# Designing a helical minibinder against PreQ(1) synthase

This site on PreQ(1) synthase, from an Alphaproteobacteria bacterium, poses a mixed chemical problem. Small hydrophobic patches lie among acidic, basic and amide side chains, so a binder has to cover nonpolar surface while accommodating the polar groups beside it. Every structure and binding effect described here is a computer prediction, with no measurement behind it.

Target sequence: MDFLQRRGYLAVSPNPDPAKEYVATIEGKMDTGKIDVALRYVPDRDILDPGSFAAYLDVLGGMAWDSLEKAAVTIIDDINNEVVPRWARVVLSTKEGGTGYRHSVLLEDRQPKWANPALINRLKLH

Starting binder, 84 residues: SEKMYELRWAGFYYIQVQVADNKKEYGLTEEQAQQMKNKADLELENFMADNAYSEKSLETLTAELQAKLDGVFADYIAEVKANN

The two are predicted to dock like this:
Amino acid sequence: MDFLQRRGYLAVSPNPDPAKEYVATIEGKMDTGKIDVALRYVPDRDILDPGSFAAYLDVLGGMAWDSLEKAAVTIIDDINNEVVPRWARVVLSTKEGGTGYRHSVLLEDRQPKWANPALINRLKLH
Amino acid sequence: SEKMYELRWAGFYYIQVQVADNKKEYGLTEEQAQQMKNKADLELENFMADNAYSEKSLETLTAELQAKLDGVFADYIAEVKANN
Repeated sequence: MDFLQRRGYLAVSPNPDPAKEYVATIEGKMDTGKIDVALRYVPDRDILDPGSFAAYLDVLGGMAWDSLEKAAVTIIDDINNEVVPRWARVVLSTKEGGTGYRHSVLLEDRQPKWANPALINRLKLH
Repeated sequence: SEKMYELRWAGFYYIQVQVADNKKEYGLTEEQAQQMKNKADLELENFMADNAYSEKSLETLTAELQAKLDGVFADYIAEVKANN
């Protein structure tokens, strides 16, 4: 599946109040529940439909990934392109089910001229 | 580079705004707006690749990108009108 097809699963709608700076959080799973995904973002013009993000993760879980890092990079790039948030953080985590380790990847990105360290510092890690 | 990072974000934002504005102005369906966005997204990726090592200023590259995207939007709108 090319990037246009997978990105088409992400549905957005207008931000109800662009004058407010708030964090929206969507948590989901991919790869038949083996990978936990947490998306946090500060909306600009658009908000992401949570159900569409879940469908998007199902599509990604059906693909072959070279690494958890590549999957995480793909997700944040698609979010940046489709939602265009002021700030976003994506965390992917594997479950410890018999593998002998847990593996997590955190990626964070923002519009170049946006900053709100007070807001971001109040977030829980995950 | 920082210049290319800023250019890509300028592109994301411009496409978001222009797709919304064109959808409203020309009464596009959700499917048509998505098709137009897909064409613009492809143009953005091609533009970024073509200019990855350009020495042109951010201001110049931004103007050139917007002009190419405007062409994509205009072409798509013309196609929609021709099919109606």

The binder's first helix lies along the target's R45, V84 and P112, while its second faces F3, L4, N81 and E82. Each trial makes its swaps in the current lead, which at first is this starting design.

## Trial 1: D41A and L42R

Swapping D41A and L42R in the second helix leaves the ranking essentially unchanged. Alanine removes an acid from beside the target's E82 and only grazes L4 and N81. Arginine forms a salt bridge with the target's D2 and rests against F3, which leucine hardly reached. Binder Q34 gains a hydrogen bond to E82, but binder K37 loses its bond to N81. These changes may offset one another, and neither swap is kept.

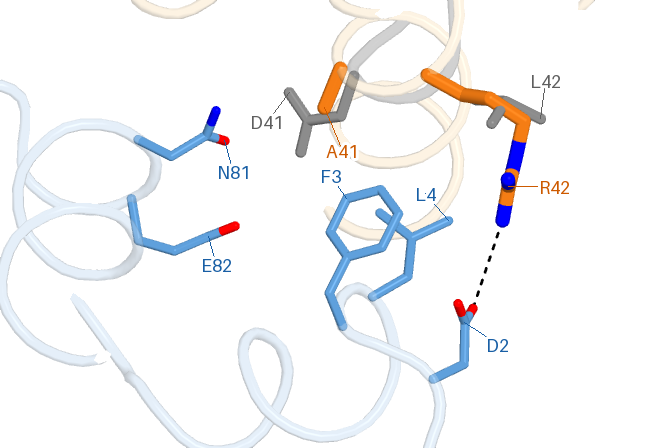
D41A and L42R near target D2, F3, L4, N81 and E82, with old side chains in gray, new ones in orange and target residues in blue. Throughout, dashed lines are the polar contacts of just the one model drawn; the text goes by what most predictions agree on, which may be fewer bonds.

## Trial 2: Y5M

Y5M, in the first helix, makes no appreciable difference to predicted binding. Tyrosine hydrogen-bonds to the target's D109 and R110 backbone and lies against P112, whereas methionine just brushes P112. The lost bonds appear dispensable, perhaps because water can satisfy the same groups. Tyrosine stays.

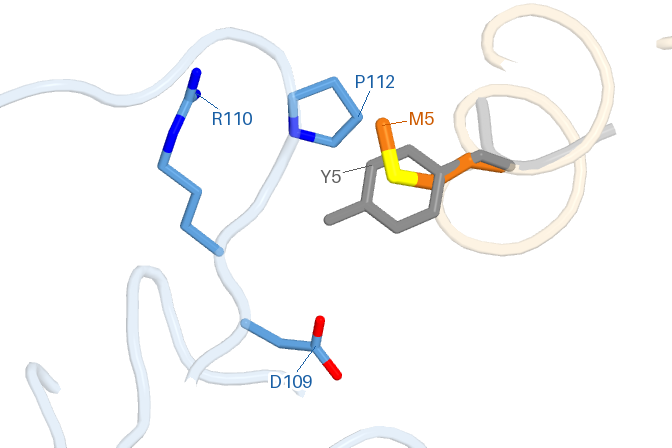
Y5M beside target D109, R110 and P112.

## Trial 3: Q16I and V17D

Together, Q16I and V17D bring a large predicted loss, and the binder can no longer be placed reliably. In the current lead, both first-helix residues contact the target's R45. Q16 also covers V84 and hydrogen-bonds to D46 and the V83 backbone. Isoleucine cannot make those bonds, and aspartate puts a charge where valine offered nonpolar surface. Either could be responsible, and both are dropped.

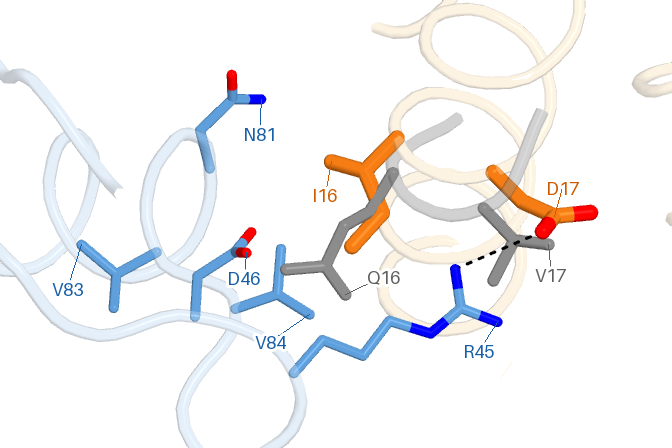
Q16I and V17D with target R45, D46, N81, V83 and V84.

## Trial 4: W9V and E45F

With W9V and E45F, the modelled interface deteriorates sharply and no dependable pose remains. From the first helix, W9 spans the target's N80, V84, P85 and R110 to P112, an area valine is too small to cover. Binder E45, on the second helix, lies against target F3. Losing the indole is the likelier cause, though this pair cannot establish that. Neither swap is retained.

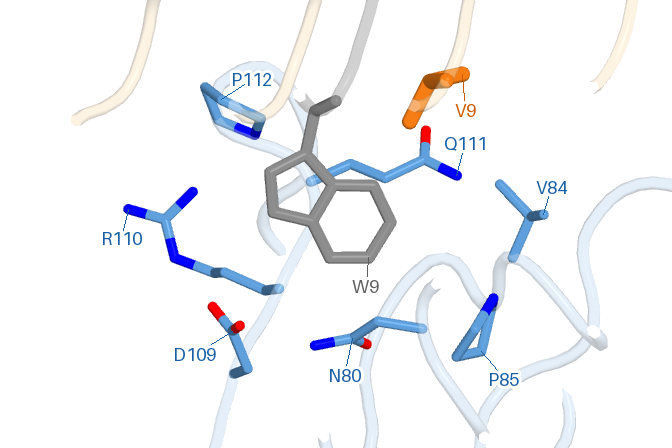
W9V among target N80, V84, P85 and D109 to P112.

## Trial 5: Q34R

Q34R is expected to enhance affinity greatly. Glutamine at this second-helix position has no stable contact, while the longer, positively charged arginine forms a salt bridge with the target's E82. Binder K37 already pairs with that acid, and the added charge may also counter the nearby binder D41. This design becomes the current lead.

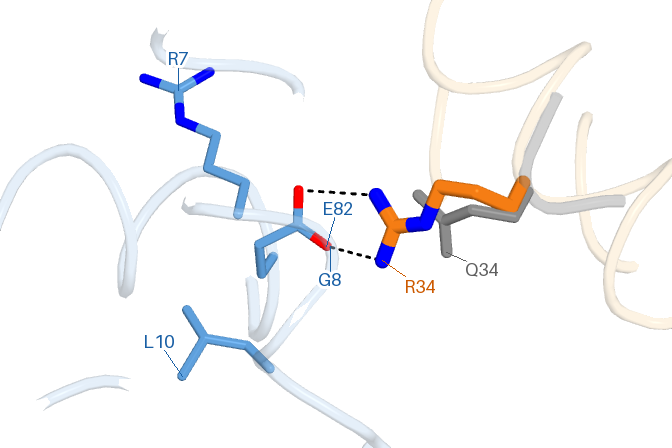
Q34R near target R7, G8, L10 and E82.

## Trial 6: R34K and N38F

The design carrying R34K and N38F ranks lower. Lysine keeps the charge but hydrogen-bonds to the target's G8 backbone instead of pairing with E82. Phenylalanine contacts target L4, as asparagine did, while binder L42 loses L4 and binder Y13 loses V84. Both the missing salt bridge and the looser packing could contribute, and the lead is unchanged.

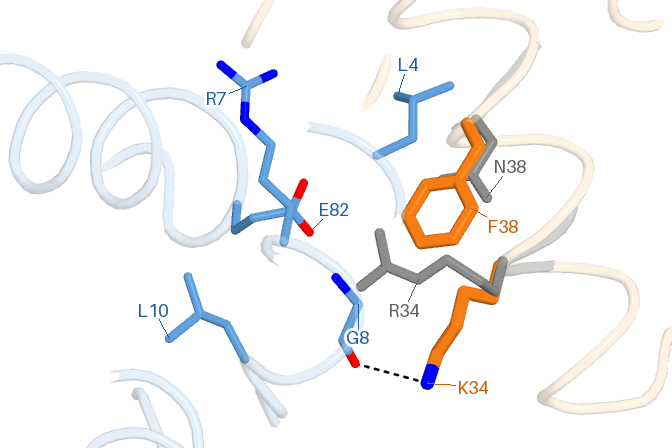
R34K and N38F near target L4, R7, G8, L10 and E82.

## Trial 7: F12V and K37Y

Combining F12V with K37Y is expected to hurt badly, leaving the binding position uncertain. F12, on the first helix, covers the target's N80, N81 and V84, and K37, on the second, bonds to N81 and E82. Valine shortens the reach and tyrosine removes the charge, but their effects cannot be separated. Both are discarded.

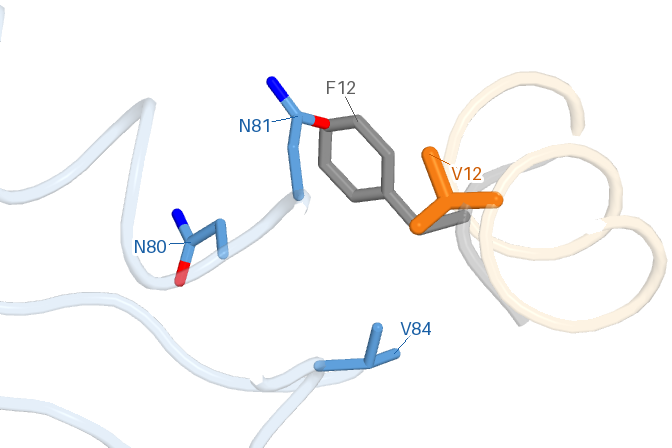
F12V against target N80, N81 and V84.

## Trial 8: R34I

R34I alone produces a large predicted loss. Isoleucine is short, branched and uncharged, and it replaces the salt bridge to the target's E82 with no lasting contact. This supports the inference that the charge pair matters, and arginine stays.

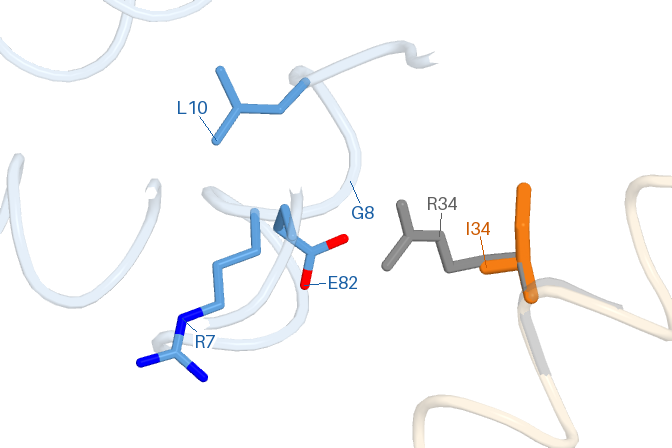
R34I near target R7, G8, L10 and E82.

## Trial 9: N38M

N38M is expected to reduce affinity. Methionine meets the target's L4 just as asparagine does, but binder L42 loses L4 and binder R34 loses its bridge to E82. The same contacts disappear in the N38F design, suggesting that a larger side chain here shifts the second helix. Asparagine is retained.

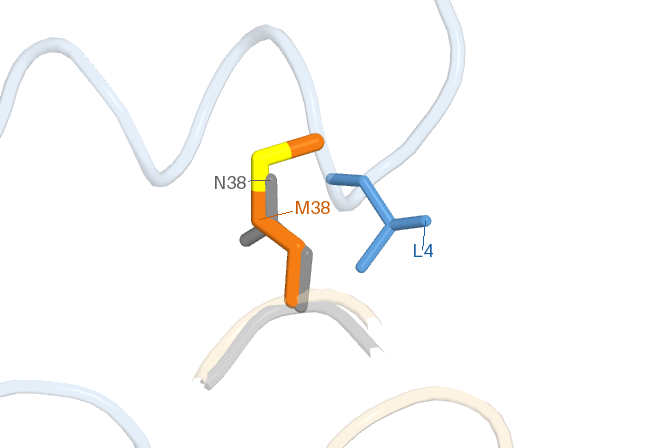
N38M beside target L4.

## Trial 10: V17T and D41L

The V17T and D41L variant ranks far lower. Threonine trades valine's packing on the target's R45 for a hydrogen bond. Leucine removes the charge near E82 but can only lie against N81, to which aspartate hydrogen-bonds in the current lead. Binder K37 also loses its bond to N81, and W9 loses target P85. Any electrostatic relief seems outweighed, and neither swap is kept.

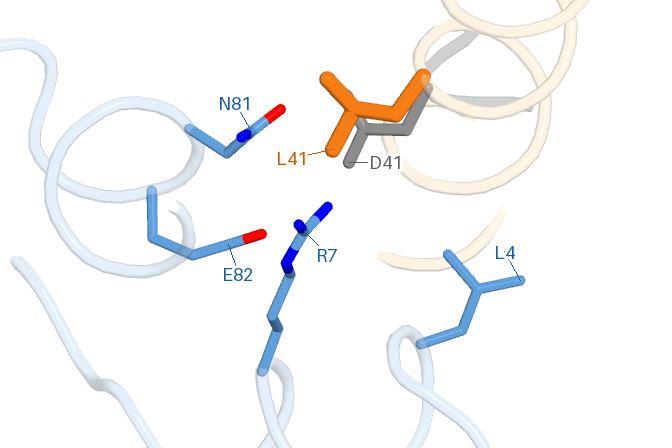
D41L near target L4, R7, N81 and E82.

## Trial 11: Y5R and N46K

Y5R with N46K gives a predicted gain, and both enter the current lead. Arginine turns tyrosine's hydrogen bond to the target's D109 into a salt bridge, while preserving the contacts with the R110 backbone and P112. Binder position 46, on the second helix, makes no consistent contact before or after. The new charge pair is a plausible explanation, but an indirect effect of K46 cannot be excluded.

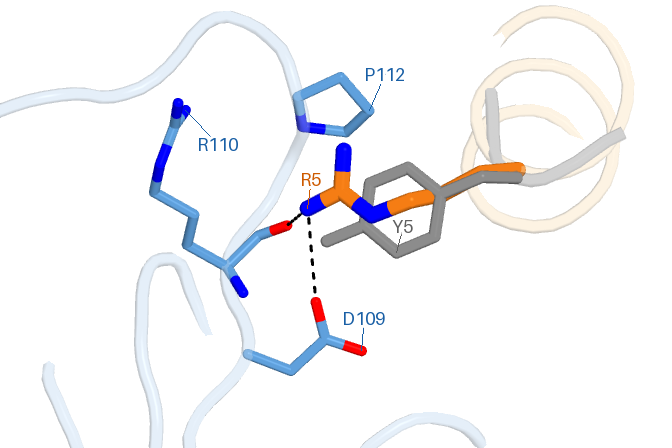
Y5R beside target D109, R110 and P112.

## Trial 12: R5W

After R5W, the ranking holds roughly level. Tryptophan hydrogen-bonds to the target's D109 and lies against R110 and P112, while binder W9 gains hydrogen bonds to D109 and the R110 backbone. These may compensate for the lost salt bridge, so a charge at position 5 does not appear essential. Arginine remains.

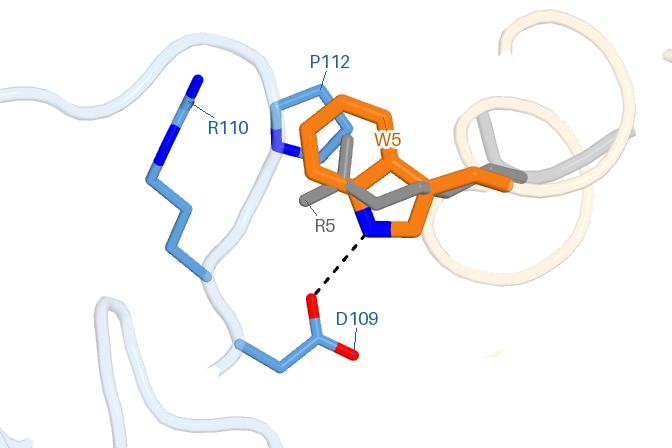
R5W beside target D109, R110 and P112.

## Trial 13: W9Q

The modelled interface deteriorates severely with W9Q. Glutamine hydrogen-bonds to the target's D109 and still reaches P112, but gives up packing on N80, V84, P85, R110 and Q111. This single swap suggests that the indole's broad, flat face is worth much more than a polar contact. Tryptophan stays.

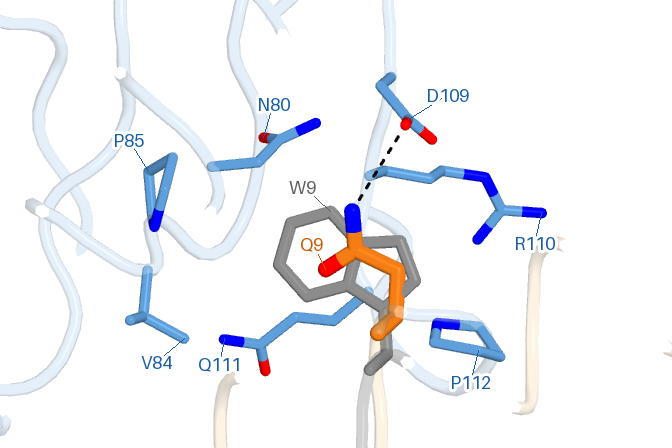
W9Q among target N80, V84, P85 and D109 to P112.

## Trial 14: E6Q and F12M

E6Q and F12M together are expected to help, and both are carried forward. Glutamine, in the first helix, touches the target's P112 as glutamate did. Methionine covers N80, N81 and V84 as phenylalanine did, and binder K37 moves its hydrogen bond to the N81 backbone. Such similar contacts do not explain the gain, though flexible methionine may fit more closely.

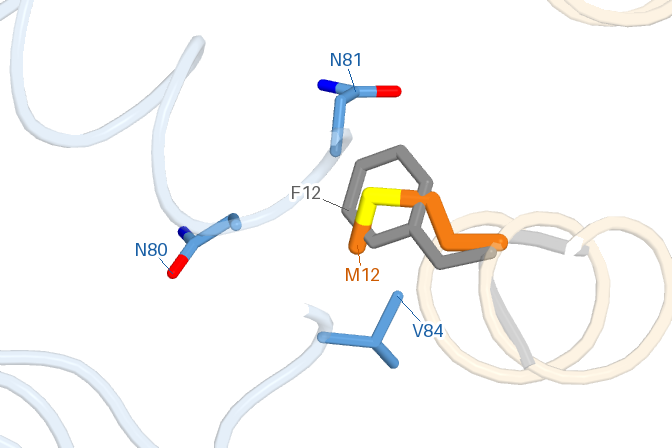
F12M against target N80, N81 and V84.

## Trial 15: M12Y and R34K

Pairing M12Y with R34K leads to a predicted loss. Tyrosine meets the same target residues as methionine, and this time lysine keeps the salt bridge to E82. Binder K37 leaves the target's N81 backbone, and both it and binder D41 hydrogen-bond to the N81 side chain. The contacts offer no clear cause, and the lead keeps M12 and R34.

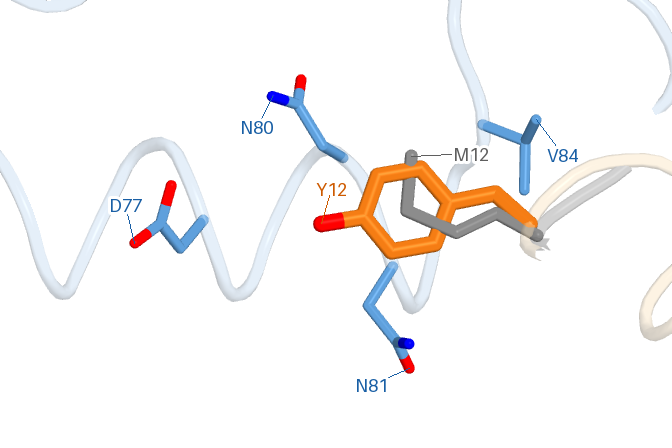
M12Y near target D77, N80, N81 and V84.

## Trial 16: Q6E and K81L

Q6E with K81L has little effect on the ranking, so neither is adopted. Either residue at position 6 rests on the target's P112, and binder position 81, in the third helix, stays clear of the target. The tolerated return to glutamate hints that M12 drove the gain in trial 14, although K81L clouds the comparison.

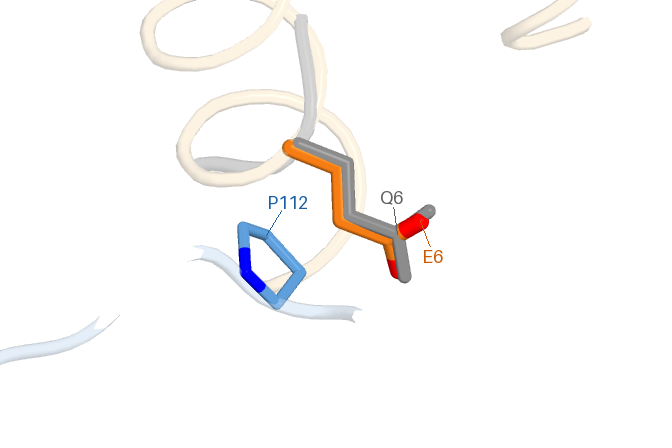
Q6E beside target P112.

## Trial 17: K37L and L42V

K37L and L42V are expected to reduce affinity sharply. Leucine gives up the salt bridge to the target's E82 and the bond to the N81 backbone, only skimming R7 and E82. The shorter valine loses F3 and scarcely reaches L4. Binder D41 gains a salt bridge with target R7, but binder R34 now sits near that like charge. Lost polar bonds and lost packing may both matter, and neither swap is kept.

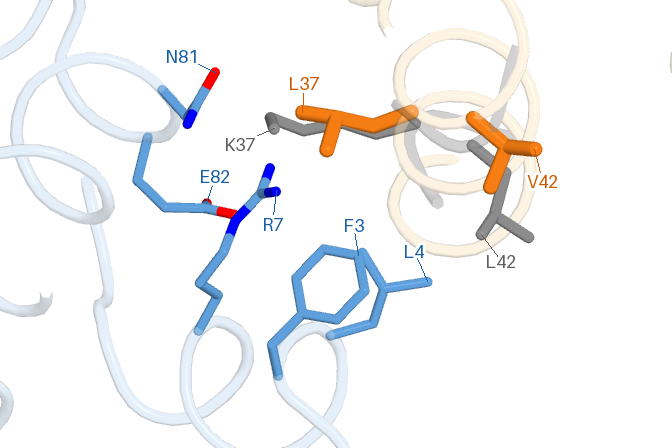
K37L and L42V with target F3, L4, R7, N81 and E82.

## The final design

The best design comes from trial 14 and carries Y5R, E6Q, F12M, Q34R and N46K. It ranks far higher than the start, and its interface is predicted with confidence.

Final sequence: SEKMRQLRWAGMYYIQVQVADNKKEYGLTEEQARQMKNKADLELEKFMADNAYSEKSLETLTAELQAKLDGVFADYIAEVKANN

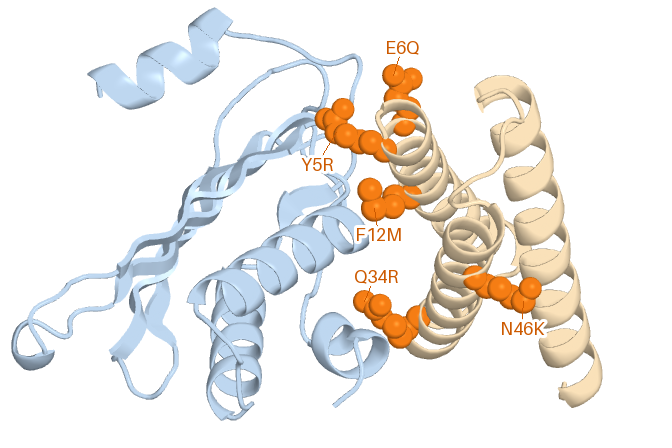
The final complex, with the target in pale blue, the binder in pale orange and side chains that differ from the start as orange spheres.

## What this target wants

The predictions most clearly favor two binder residues, both tested by single swaps: tryptophan at 9, spread over the target's V84, P85 and R110 to P112, and arginine at 34, paired with E82.

Evidence from paired swaps favors keeping K37 against the target's N81 and E82, Q16 bonded to D46 and the V83 backbone, V17 on R45, and L42 on F3 and L4. Binder position 12 appears to suit a long nonpolar side chain over V84, with methionine in the best design. Positions 5 and 6 are more tolerant, with arginine and tryptophan about equal opposite the target's D109.

The predictions argue against shrinking W9, placing nonpolar residues at binder positions 34 or 37, and adding bulk at 38. Binder D41 still lies near the target's E82, but neither design that removes this like charge ranks higher.